# Nanobody against the ribonuclease P protein component: a design review

The target is the ribonuclease P protein component from a Bacteroidales bacterium, possibly one domain of it. The protein helps ribonuclease P process precursor tRNA. The binder is a nanobody of 120 residues, numbered sequentially along the chain shown, not by an antibody scheme.

Target sequence: MDFGFPKHEKVCFKKDIDALLESGDVVFRYPLRVLYRNNTGSECHRALFTVPKKSFKRAVVRNLLKRRMREAYRHLKHLLGGEPFCDLMFIYVAKEIKDYGSIFSKMGEILVKIAGSGTKGNDLPAADAAEVL

Starting binder sequence: QVQLQESGGGLVQPGGSLRLSCAASGLTFSTYVMSWYRQAPGKERELVATTLTDGSSTQYADSVKGRFTISRDNAKNTVSLQMNSLKPEDTAVYYCNLLFYSNGQIYDYWGQGTQVTVSS

Modelled complex:
Amino acid sequence: MDFGFPKHEKVCFKKDIDALLESGDVVFRYPLRVLYRNNTGSECHRALFTVPKKSFKRAVVRNLLKRRMREAYRHLKHLLGGEPFCDLMFIYVAKEIKDYGSIFSKMGEILVKIAGSGTKGNDLPAADAAEVL
Amino acid sequence: QVQLQESGGGLVQPGGSLRLSCAASGLTFSTYVMSWYRQAPGKERELVATTLTDGSSTQYADSVKGRFTISRDNAKNTVSLQMNSLKPEDTAVYYCNLLFYSNGQIYDYWGQGTQVTVSS
């Protein structure tokens, strides 16, 4: 199995990042939060890995955590399957440095959940539209 | 610069309700994600609810679906969490979170937290 993460599988355009933040769906499995959008029109799944600067002020720590997430994704991205292709932003949310095994396990759970969500909205309880709080 | 202030925590009996609020100040941007997280003693922080900029998408943890409702008031830069049918398992410090992305960086702002205790 090819475990590469080539450049064309990276989210790098501002418009695509903005779309994730404005209208993306969310999956959460501590320590990972993922914003994603299906049906992006690209020819592959694309990913971006982020670690908040306020949570980890030293770049070496942020780069370590980004590397652990990228390594897990490289090995598990096949769980996403084919179409619909999606964009994903992975956000590390723990204040502690979690080990690779923990990140790997949660990455797998997240990717399975995302792969199963092809008809988003049908799997969520309906909110009462008249109850806008 | 960006500051988040939570309020509305307290002590409540099982089955009761609380409404948490979080006021954001110092914002120089208009697109951001607001969330509520919680952390019980000895447990890891978990996402409770999230809402995107215009409220176009909301997400809830499975453990709170149907009981909690996130909402935002963009005129006041405030996000709220209505918590109904509270259970002892909801006991935690609740944190407001604001997330935005700029210049290749994600920025994650946190409030100081507000204690919610559900006890008979």
């Amino acid at each position: 199995m090819d475990f590469g993460f080539p450049k064309h599988e990276k989210v790098c355009f501002k418009k695509d990042i903005d779309a994730l933040l404005e209208s993306g769906d969310v999956v959460f499995r501590y320590p990972l939060r993922v914003l994603y959008r299906n049906n992006t029109g690209s020819e592959c799944h694309r990913a971006l890995f982020t670690v908040p600067k306020k949570s980890f002020k030293r770049a070496v720590v942020r780069n370590l955590l980004k590397r652990r997430m990228r390594e897990a994704y490289r090995h598990l991205k096949h769980l996403l399957g084919g179409e619909p292709f999606c964009d994903l932003m992975f956000i590390y949310v723990a204040k502690e440095i979690k080990d690779y095994g923990s990140i790997f396990s949660k990455m797998g759970e997240i990717l399975v959940k995302i792969a199963g969500s092809g008809t988003k909205g049908n799997d969520l309880p309906a909110a009462d539209a008249a109850e806008v709080l | 610069q960006v500051q988040l202030q939570e309020s509305g925590g307290g002590l409540v009996q099982p089955g009761g309700s609380l409404r948490l609020s979080c006021a954001a100040s110092g914002l120089t941007f208009s697109t951001y994600v607001m969330s509520w997280y919680r952390q019980a003693p000895g447990k890891e922080r978990e996402l409770v609810a999230t809402t995107l900029t215009d409220g176009s998408s909301t997400q809830y943890a499975d453990s709170v679906k149907g009981r909690f409702t996130i909402s935002r008031d963009n005129a006041k830069n405030t996000v709220s969490l209505q918590m109904n049918s509270l259970k002892p398992e909801d006991t935690a410090v609740y944190y407001c979170n604001l997330l935005f992305y700029s210049n290749g960086q994600i920025y994650d702002y946190w409030g100081q937290g507000t204690q919610v205790t559900v006890s008979s």

Structures and outcomes alike are computed, not measured: a prediction model's view of the interface stands in for any experiment.

## The site

The starting nanobody is modelled against a mixed surface. Target Ile17 and Leu21 lie on a helix, and Ser23 and Gly24 in the loop after it. Strand residues Val26, Phe28, Arg33 and Ile91 add greasy surface and one positive charge. Target Lys53 and Lys54 sit on another helix. Binder CDR2 faces the Leu21 to Val26 stretch, while CDR3 covers Ile17, Ile91 and the area around target Pro52. Each step below changes the parent, meaning the best design so far.

## Step 1: Y101H

This mutation replaces a CDR3 tyrosine of the starting design with histidine. In the Y101H variant, the interaction with the target is predicted to be weakened. Tyr101 packs against target Ile17, Leu21, Leu48 and Met89. The model gives no reliable placement for His101, so its contacts cannot be read. A smaller, more polar ring may fill this greasy patch less well in this parent, which stays unchanged.

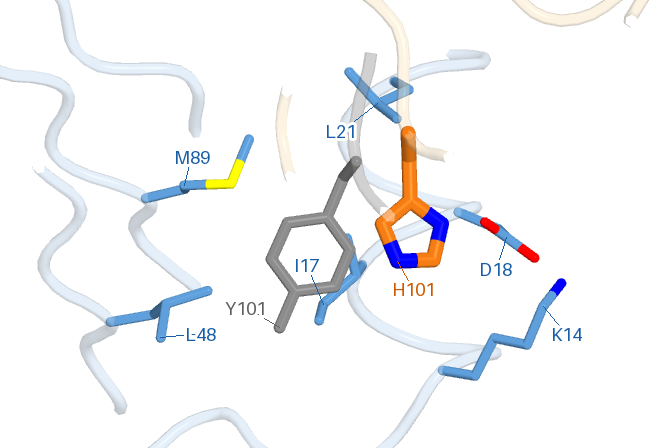
Close-up of Y101H, with the old side chain in gray, the new one in orange, and target Lys14, Ile17, Asp18, Leu21, Leu48 and Met89 in blue. In every panel, a dashed line is a polar contact in that particular model; the text follows the consensus of the predictions, so the two can differ.

## Step 2: L99G

Also in CDR3, this mutation removes a leucine side chain. The predicted effect of L99G on binding is negative. Leu99 packs on target Ile91 in the parent, and the variant's own pose is too uncertain to interpret. Glycine has no side chain to cover a hydrophobic residue, which probably explains the loss. The starting design remains the parent.

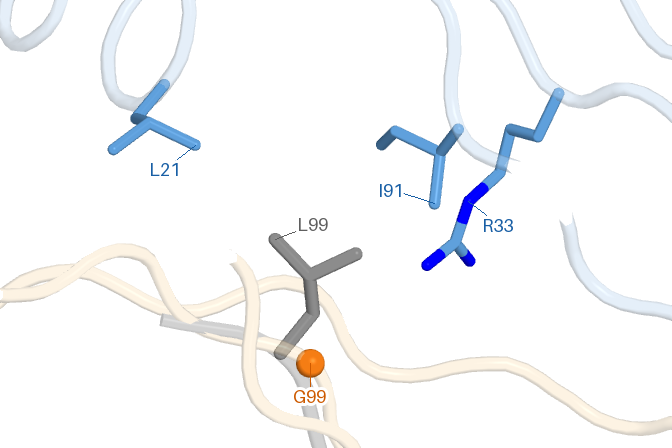
Close-up of L99G with target Leu21, Arg33 and Ile91.

## Step 3: L52Q

Here a CDR2 leucine becomes glutamine. According to the prediction, the L52Q variant binds the target far better than the running best. Leu52 packs on target Leu21, Glu22, Ser23 and Gly24. Gln52 still packs on Ser23 and Gly24, and its side chain now hydrogen-bonds to the backbone of Leu20, Leu21 and Gly24. A polar side chain likely suits this exposed backbone better than a greasy one. L52Q becomes the parent.

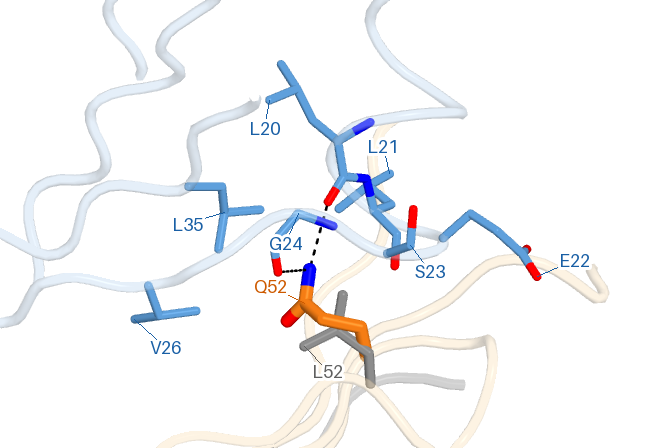
Close-up of L52Q with target Leu20, Leu21, Glu22, Ser23, Gly24, Val26 and Leu35.

## Step 4: S35G/Y101H

This pair combines a CDR1 serine-to-glycine change with histidine at CDR3 position 101, now alongside Gln52. The S35G/Y101H variant shows better predicted binding, by a plain margin. Ser35 gives up its hydrogen bond to target Arg33, and Gly35 makes no lasting contact. Tyr101's packing on Ile17, Leu48 and Met89 shrinks to Ile17, while His101 gains a hydrogen bond to Asp18. Elsewhere, binder Glu44 forms a salt bridge with target Lys106, and Leu99 reaches Leu21. The contacts do not show which mutation helps. Both carry forward.

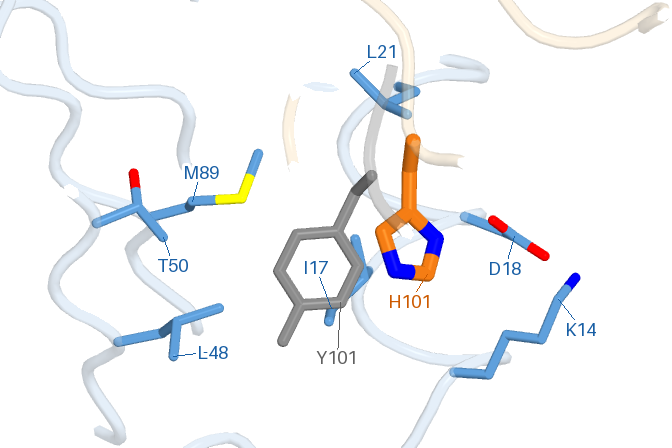
Close-up of Y101H from the paired variant, with target Lys14, Ile17, Asp18, Leu21, Leu48, Thr50 and Met89.

## Step 5: L99I

This mutation swaps one CDR3 aliphatic side chain for another. Predicted affinity annotation (L99I): decline from the running best, plain in size. Leu99 packs on target Leu21, Leu35 and Ile91; Ile99 keeps Ile91, picks up Arg33, and loses both leucines. The differently branched side chain seems to cover the hydrophobic patch less fully. The parent keeps Leu99.

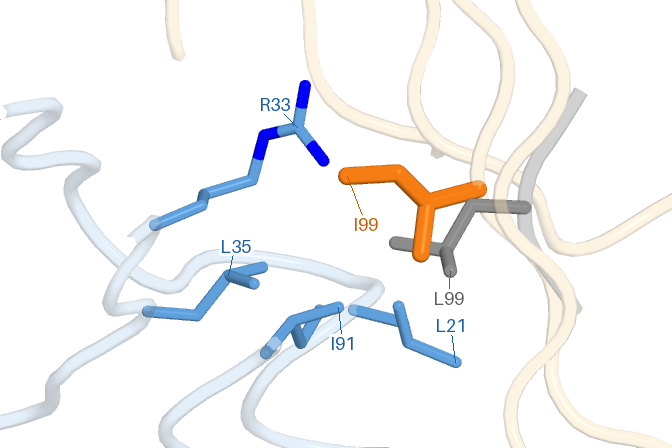
Close-up of L99I with target Leu21, Arg33, Leu35 and Ile91.

## Step 6: Q59E

At the edge of CDR2, a neutral glutamine becomes a negatively charged glutamate. In the Q59E variant, the interaction with the target is predicted to be weakened. Gln59 packs on target Asp25 and Val26 and hydrogen-bonds through its side chain to the Val26 backbone. Glu59 still packs on Val26 but loses that bond and sits near Asp25, where two negative charges probably repel. The parent does not change.

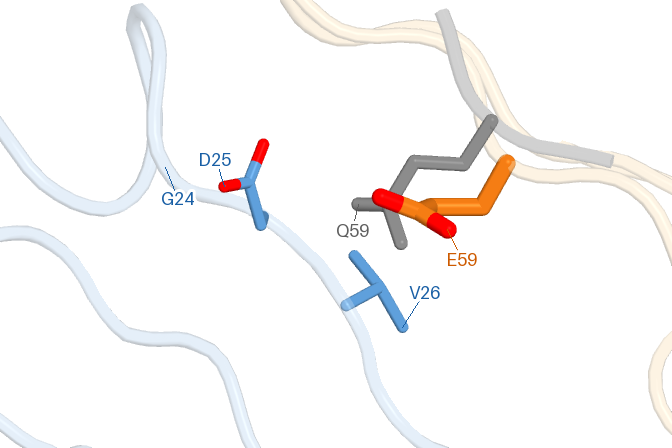
Close-up of Q59E with target Gly24, Asp25 and Val26.

## Step 7: L99Y

Position 99 now receives a large aromatic side chain. The predicted effect of L99Y on binding is positive, and plainly so. Leu99 packs on target Leu21, Leu35 and Ile91. Tyr99 keeps all three and adds Arg33. Its greater size and aromatic ring plausibly cover the hydrophobic patch while also suiting the neighboring arginine. L99Y joins the parent.

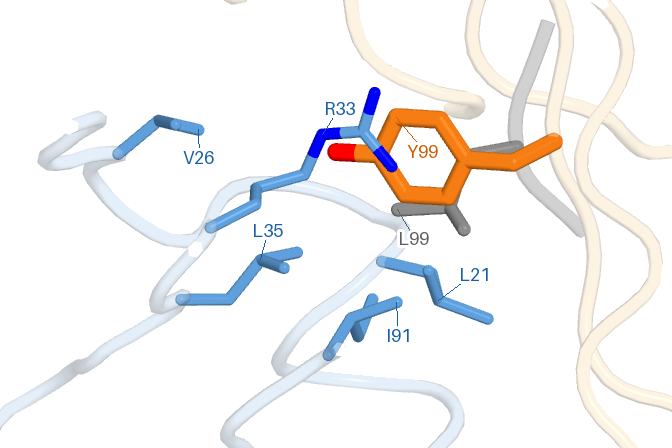
Close-up of L99Y with target Leu21, Val26, Arg33, Leu35 and Ile91.

## Step 8: Q52G/Y99P

This double mutation trims CDR2 position 52 to glycine and puts proline at CDR3 position 99. According to the prediction, the Q52G/Y99P variant binds the target worse than the running best. Gln52's side-chain hydrogen bonds to the Leu21 and Gly24 backbone vanish, leaving Gly52 with only a slight contact to Glu22. Of Tyr99's four packing partners, Pro99 keeps just Leu21. Both sites lose contact, so the blame cannot be divided. The parent stands.

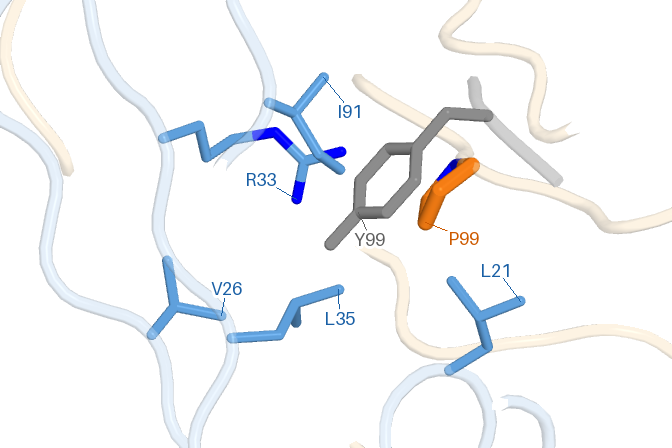
Close-up of Y99P from the paired variant, with target Leu21, Val26, Arg33, Leu35 and Ile91.

## Step 9: S57N

This CDR2 mutation lengthens a small polar side chain. The S57N variant shows essentially unchanged predicted binding. Ser57 packs on target Ser23; Asn57 does too, and adds a side-chain hydrogen bond to the Ser23 backbone. Meanwhile, binder Gln52 loses its packing on Ser23, which may offset the gain. The parent retains Ser57.

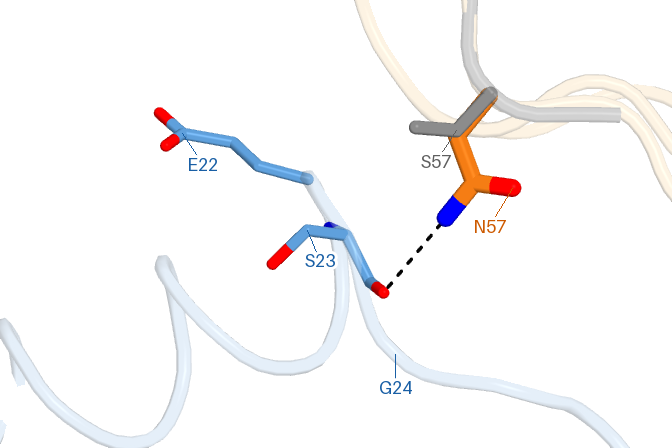
Close-up of S57N with target Glu22, Ser23 and Gly24.

## Step 10: Q59W/D108V

This pair puts a bulky aromatic at CDR2 position 59 and replaces a CDR3 aspartate with valine. Predicted affinity annotation (Q59W/D108V): a large decline from the running best. In the parent, Gln59 hydrogen-bonds to the Val26 backbone, while Asp108 forms a salt bridge with target Arg33 and packs on Pro52. The variant's placement is unreliable. Valine cannot replace the lost charge, a likely contributor, but the two effects remain tangled. Neither mutation is kept.

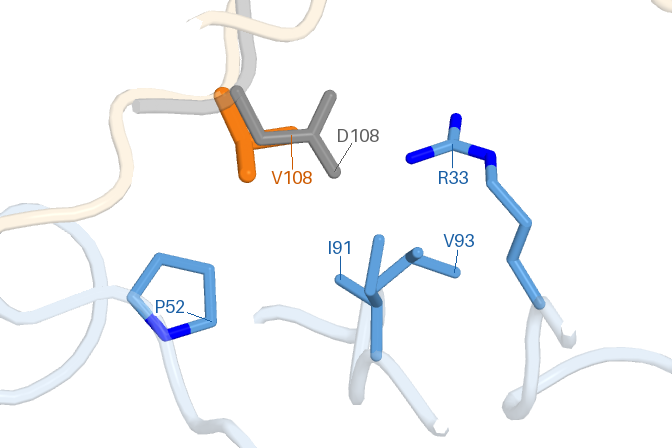
Close-up of D108V, the variant laid onto the earlier design's pose, with target Arg33, Pro52, Ile91 and Val93.

## Step 11: Y99D

A small, negatively charged side chain replaces the CDR3 tyrosine. In the Y99D variant, the interaction with the target is predicted to be greatly weakened. Tyr99 packs on target Leu21, Arg33, Leu35 and Ile91, and no trustworthy pose shows what Asp99 does instead. Placing a charge among three hydrophobic residues probably costs more than nearby Arg33 can repay. Tyr99 stays in the parent.

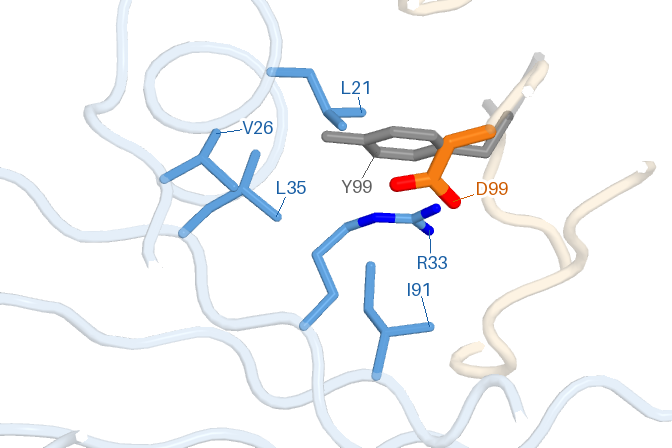
Close-up of Y99D, the variant laid onto the earlier design's pose, with target Leu21, Val26, Arg33, Leu35 and Ile91.

## Step 12: T53D

This mutation brings a negative charge to CDR2. The predicted effect of T53D on binding is strongly negative. Thr53 packs on target Leu21, shares a backbone-to-backbone hydrogen bond with it, and uses its side chain to bond to the backbone of Leu21 and Glu22. The model cannot place the variant with confidence. Repulsion between Asp53 and the nearby Glu22 is a reasonable suspect. The parent keeps Thr53.

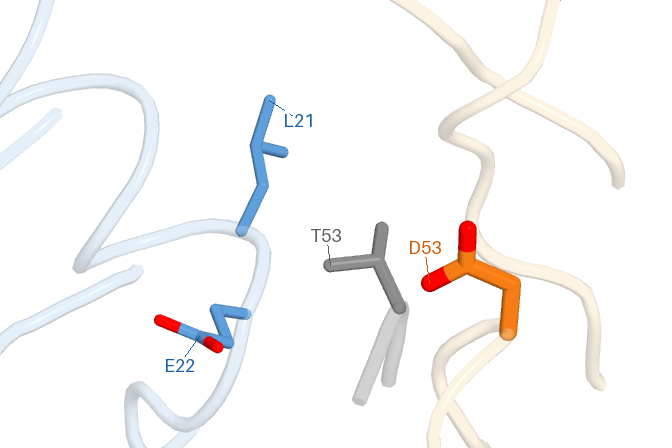
Close-up of T53D, the variant laid onto the earlier design's pose, with target Leu21 and Glu22.

## Step 13: Q52G/Y99L

Glycine at position 52 now comes with leucine at 99, the residue there before step 7. According to the prediction, the Q52G/Y99L variant binds the target far worse than the running best. Gly52 loses the side-chain hydrogen bonds to Leu21 and Gly24, and Leu99 loses Arg33 while keeping Leu21, Leu35 and Ile91. Thr53 also gives up its contacts with Leu21. Leu99 served an earlier parent reasonably well, which hints that Gly52 contributes to the drop, though no single variant isolates it. The parent is retained.

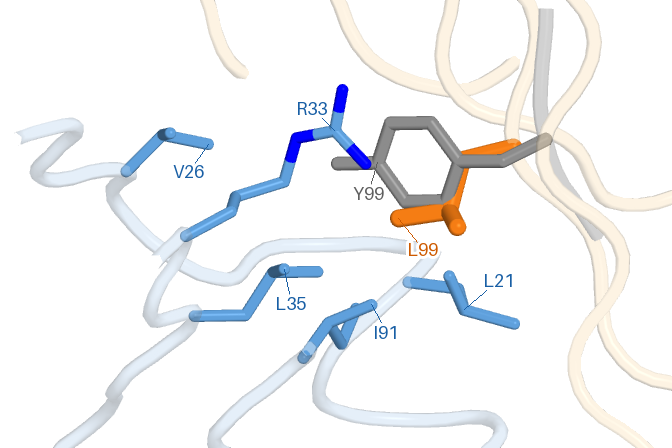
Close-up of Y99L from the paired variant, with target Leu21, Val26, Arg33, Leu35 and Ile91.

## Step 14: S57T

This mutation adds one methyl group in CDR2. The S57T variant shows virtually unchanged predicted binding. Thr57 packs on target Ser23 just as Ser57 does, and the only recorded loss is Gln52's packing on Glu22. So small a change in size, with polarity kept, apparently matters little here. Ser57 remains.

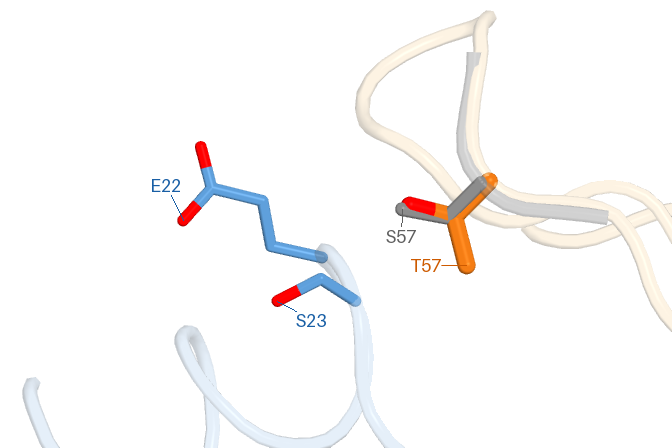
Close-up of S57T with target Glu22 and Ser23.

## Step 15: Y99R

Position 99 is changed again, this time to a long, positively charged side chain. Predicted affinity annotation (Y99R): a large decline from the running best. The tyrosine's packing on Leu21, Arg33, Leu35 and Ile91 is the contact at stake, and the variant has no dependable pose. Arginine would bring a positive charge toward target Arg33 and the hydrophobic patch, a poor match for both. The parent is unchanged.

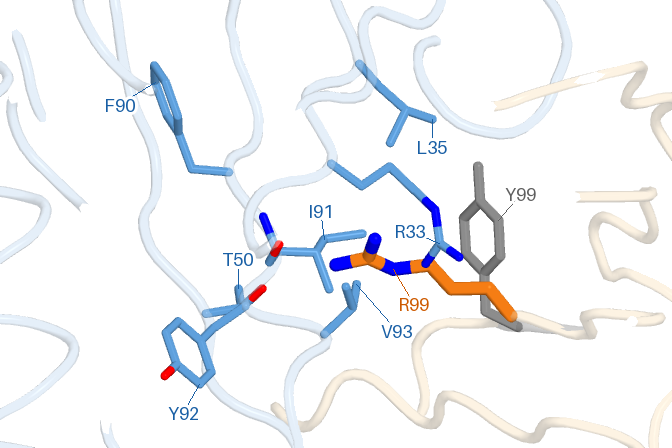
Close-up of Y99R, the variant laid onto the earlier design's pose, with target Arg33, Leu35, Thr50, Phe90, Ile91, Tyr92 and Val93.

## Step 16: Q52D/Y109Q

This pair places aspartate in CDR2 and glutamine near the end of CDR3. In the Q52D/Y109Q variant, the interaction with the target is predicted to be greatly weakened. Gln52 hydrogen-bonds to the Leu21 and Gly24 backbone and packs on Glu22 and Ser23; Tyr109 packs on target Lys54. The new pose is not reliable. An acid near Glu22 may be unfavorable, but the separate contributions are unknown. The parent keeps both original residues.

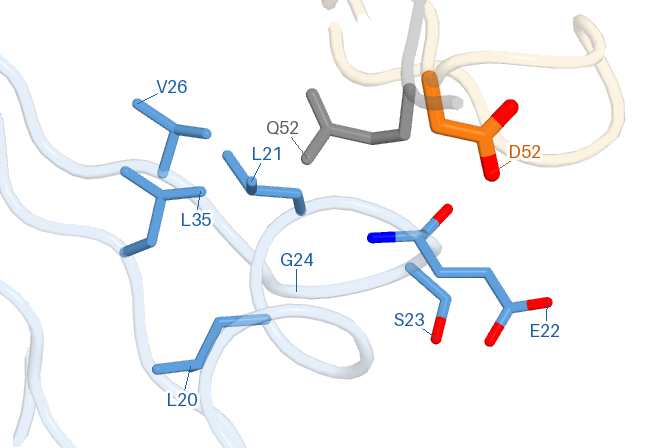
Close-up of Q52D, the variant laid onto the earlier design's pose, with target Leu20, Leu21, Glu22, Ser23, Gly24, Val26 and Leu35.

## Step 17: I106T

This CDR3 mutation replaces a greasy side chain with a smaller, more polar one. The predicted effect of I106T on binding is negative. Ile106 packs on target Thr50, Met89 and Ile91, whereas Thr106 holds no lasting contact. The whole pose shifts, and Tyr99 comes away from Leu21. Reduced hydrophobic cover is the likely cause. The parent keeps Ile106.

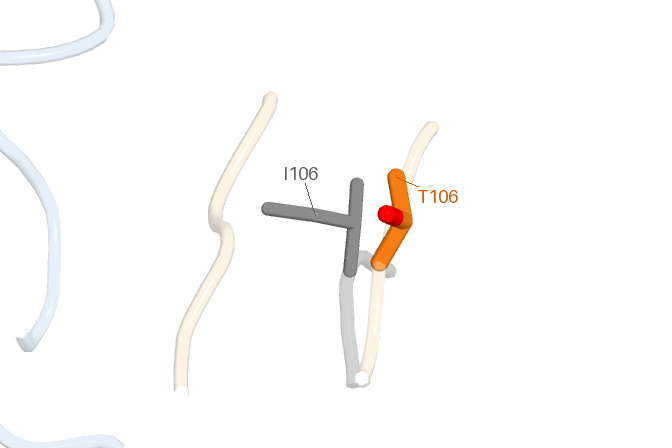
Close-up of I106T, the old binder laid onto the new pose, with no target residue close enough to be drawn.

## The final design

The overall best is the step 7 design, carrying S35G, L52Q, L99Y and Y101H. It is predicted to bind far better than the starting nanobody, with a confidently modelled interface.

Final binder sequence: QVQLQESGGGLVQPGGSLRLSCAASGLTFSTYVMGWYRQAPGKERELVATTQTDGSSTQYADSVKGRFTISRDNAKNTVSLQMNSLKPEDTAVYYCNLYFHSNGQIYDYWGQGTQVTVSS

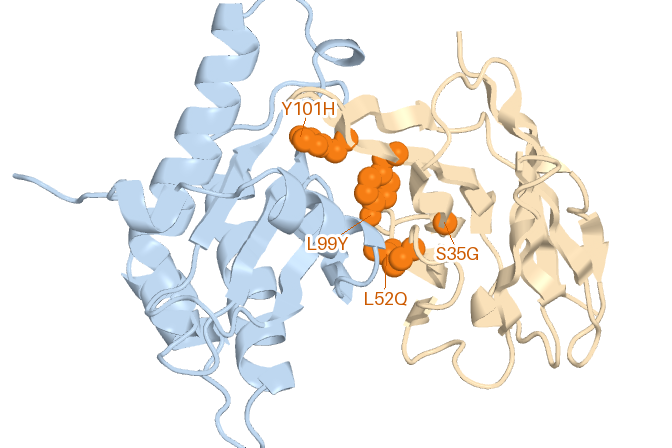
The whole final complex, with the target in pale blue, the binder in pale orange, and the side chains that differ from the start as orange spheres.

## What this target wants from a binder

The predictions favor a polar, uncharged CDR2 against the target's Leu21 to Val26 stretch. Gln52 is the clearest example, far ahead of leucine; glycine and aspartate there appear only in losing pairs. Thr53 and Gln59 also bond to target backbone, and an acid at either position is predicted to hurt, plausibly because Glu22 and Asp25 are close. Position 57 is tolerant: serine, asparagine and threonine score much alike.

CDR3 needs hydrophobic cover. At 99, tyrosine is the best residue tried, spanning Leu21, Arg33, Leu35 and Ile91. Leucine is weaker, isoleucine falls below leucine, and glycine, aspartate and arginine all do poorly. Proline is tested only beside Gly52. Ile106 should stay greasy.

Other lessons are less certain. Asp108 pairs with target Arg33 and Tyr109 packs on Lys54, so both look worth keeping, but each is changed only within a pair. His101 loses on the starting design yet wins beside Gly35 once Gln52 is present, so its own value remains open. Separate tests of S35G and Y101H would be informative.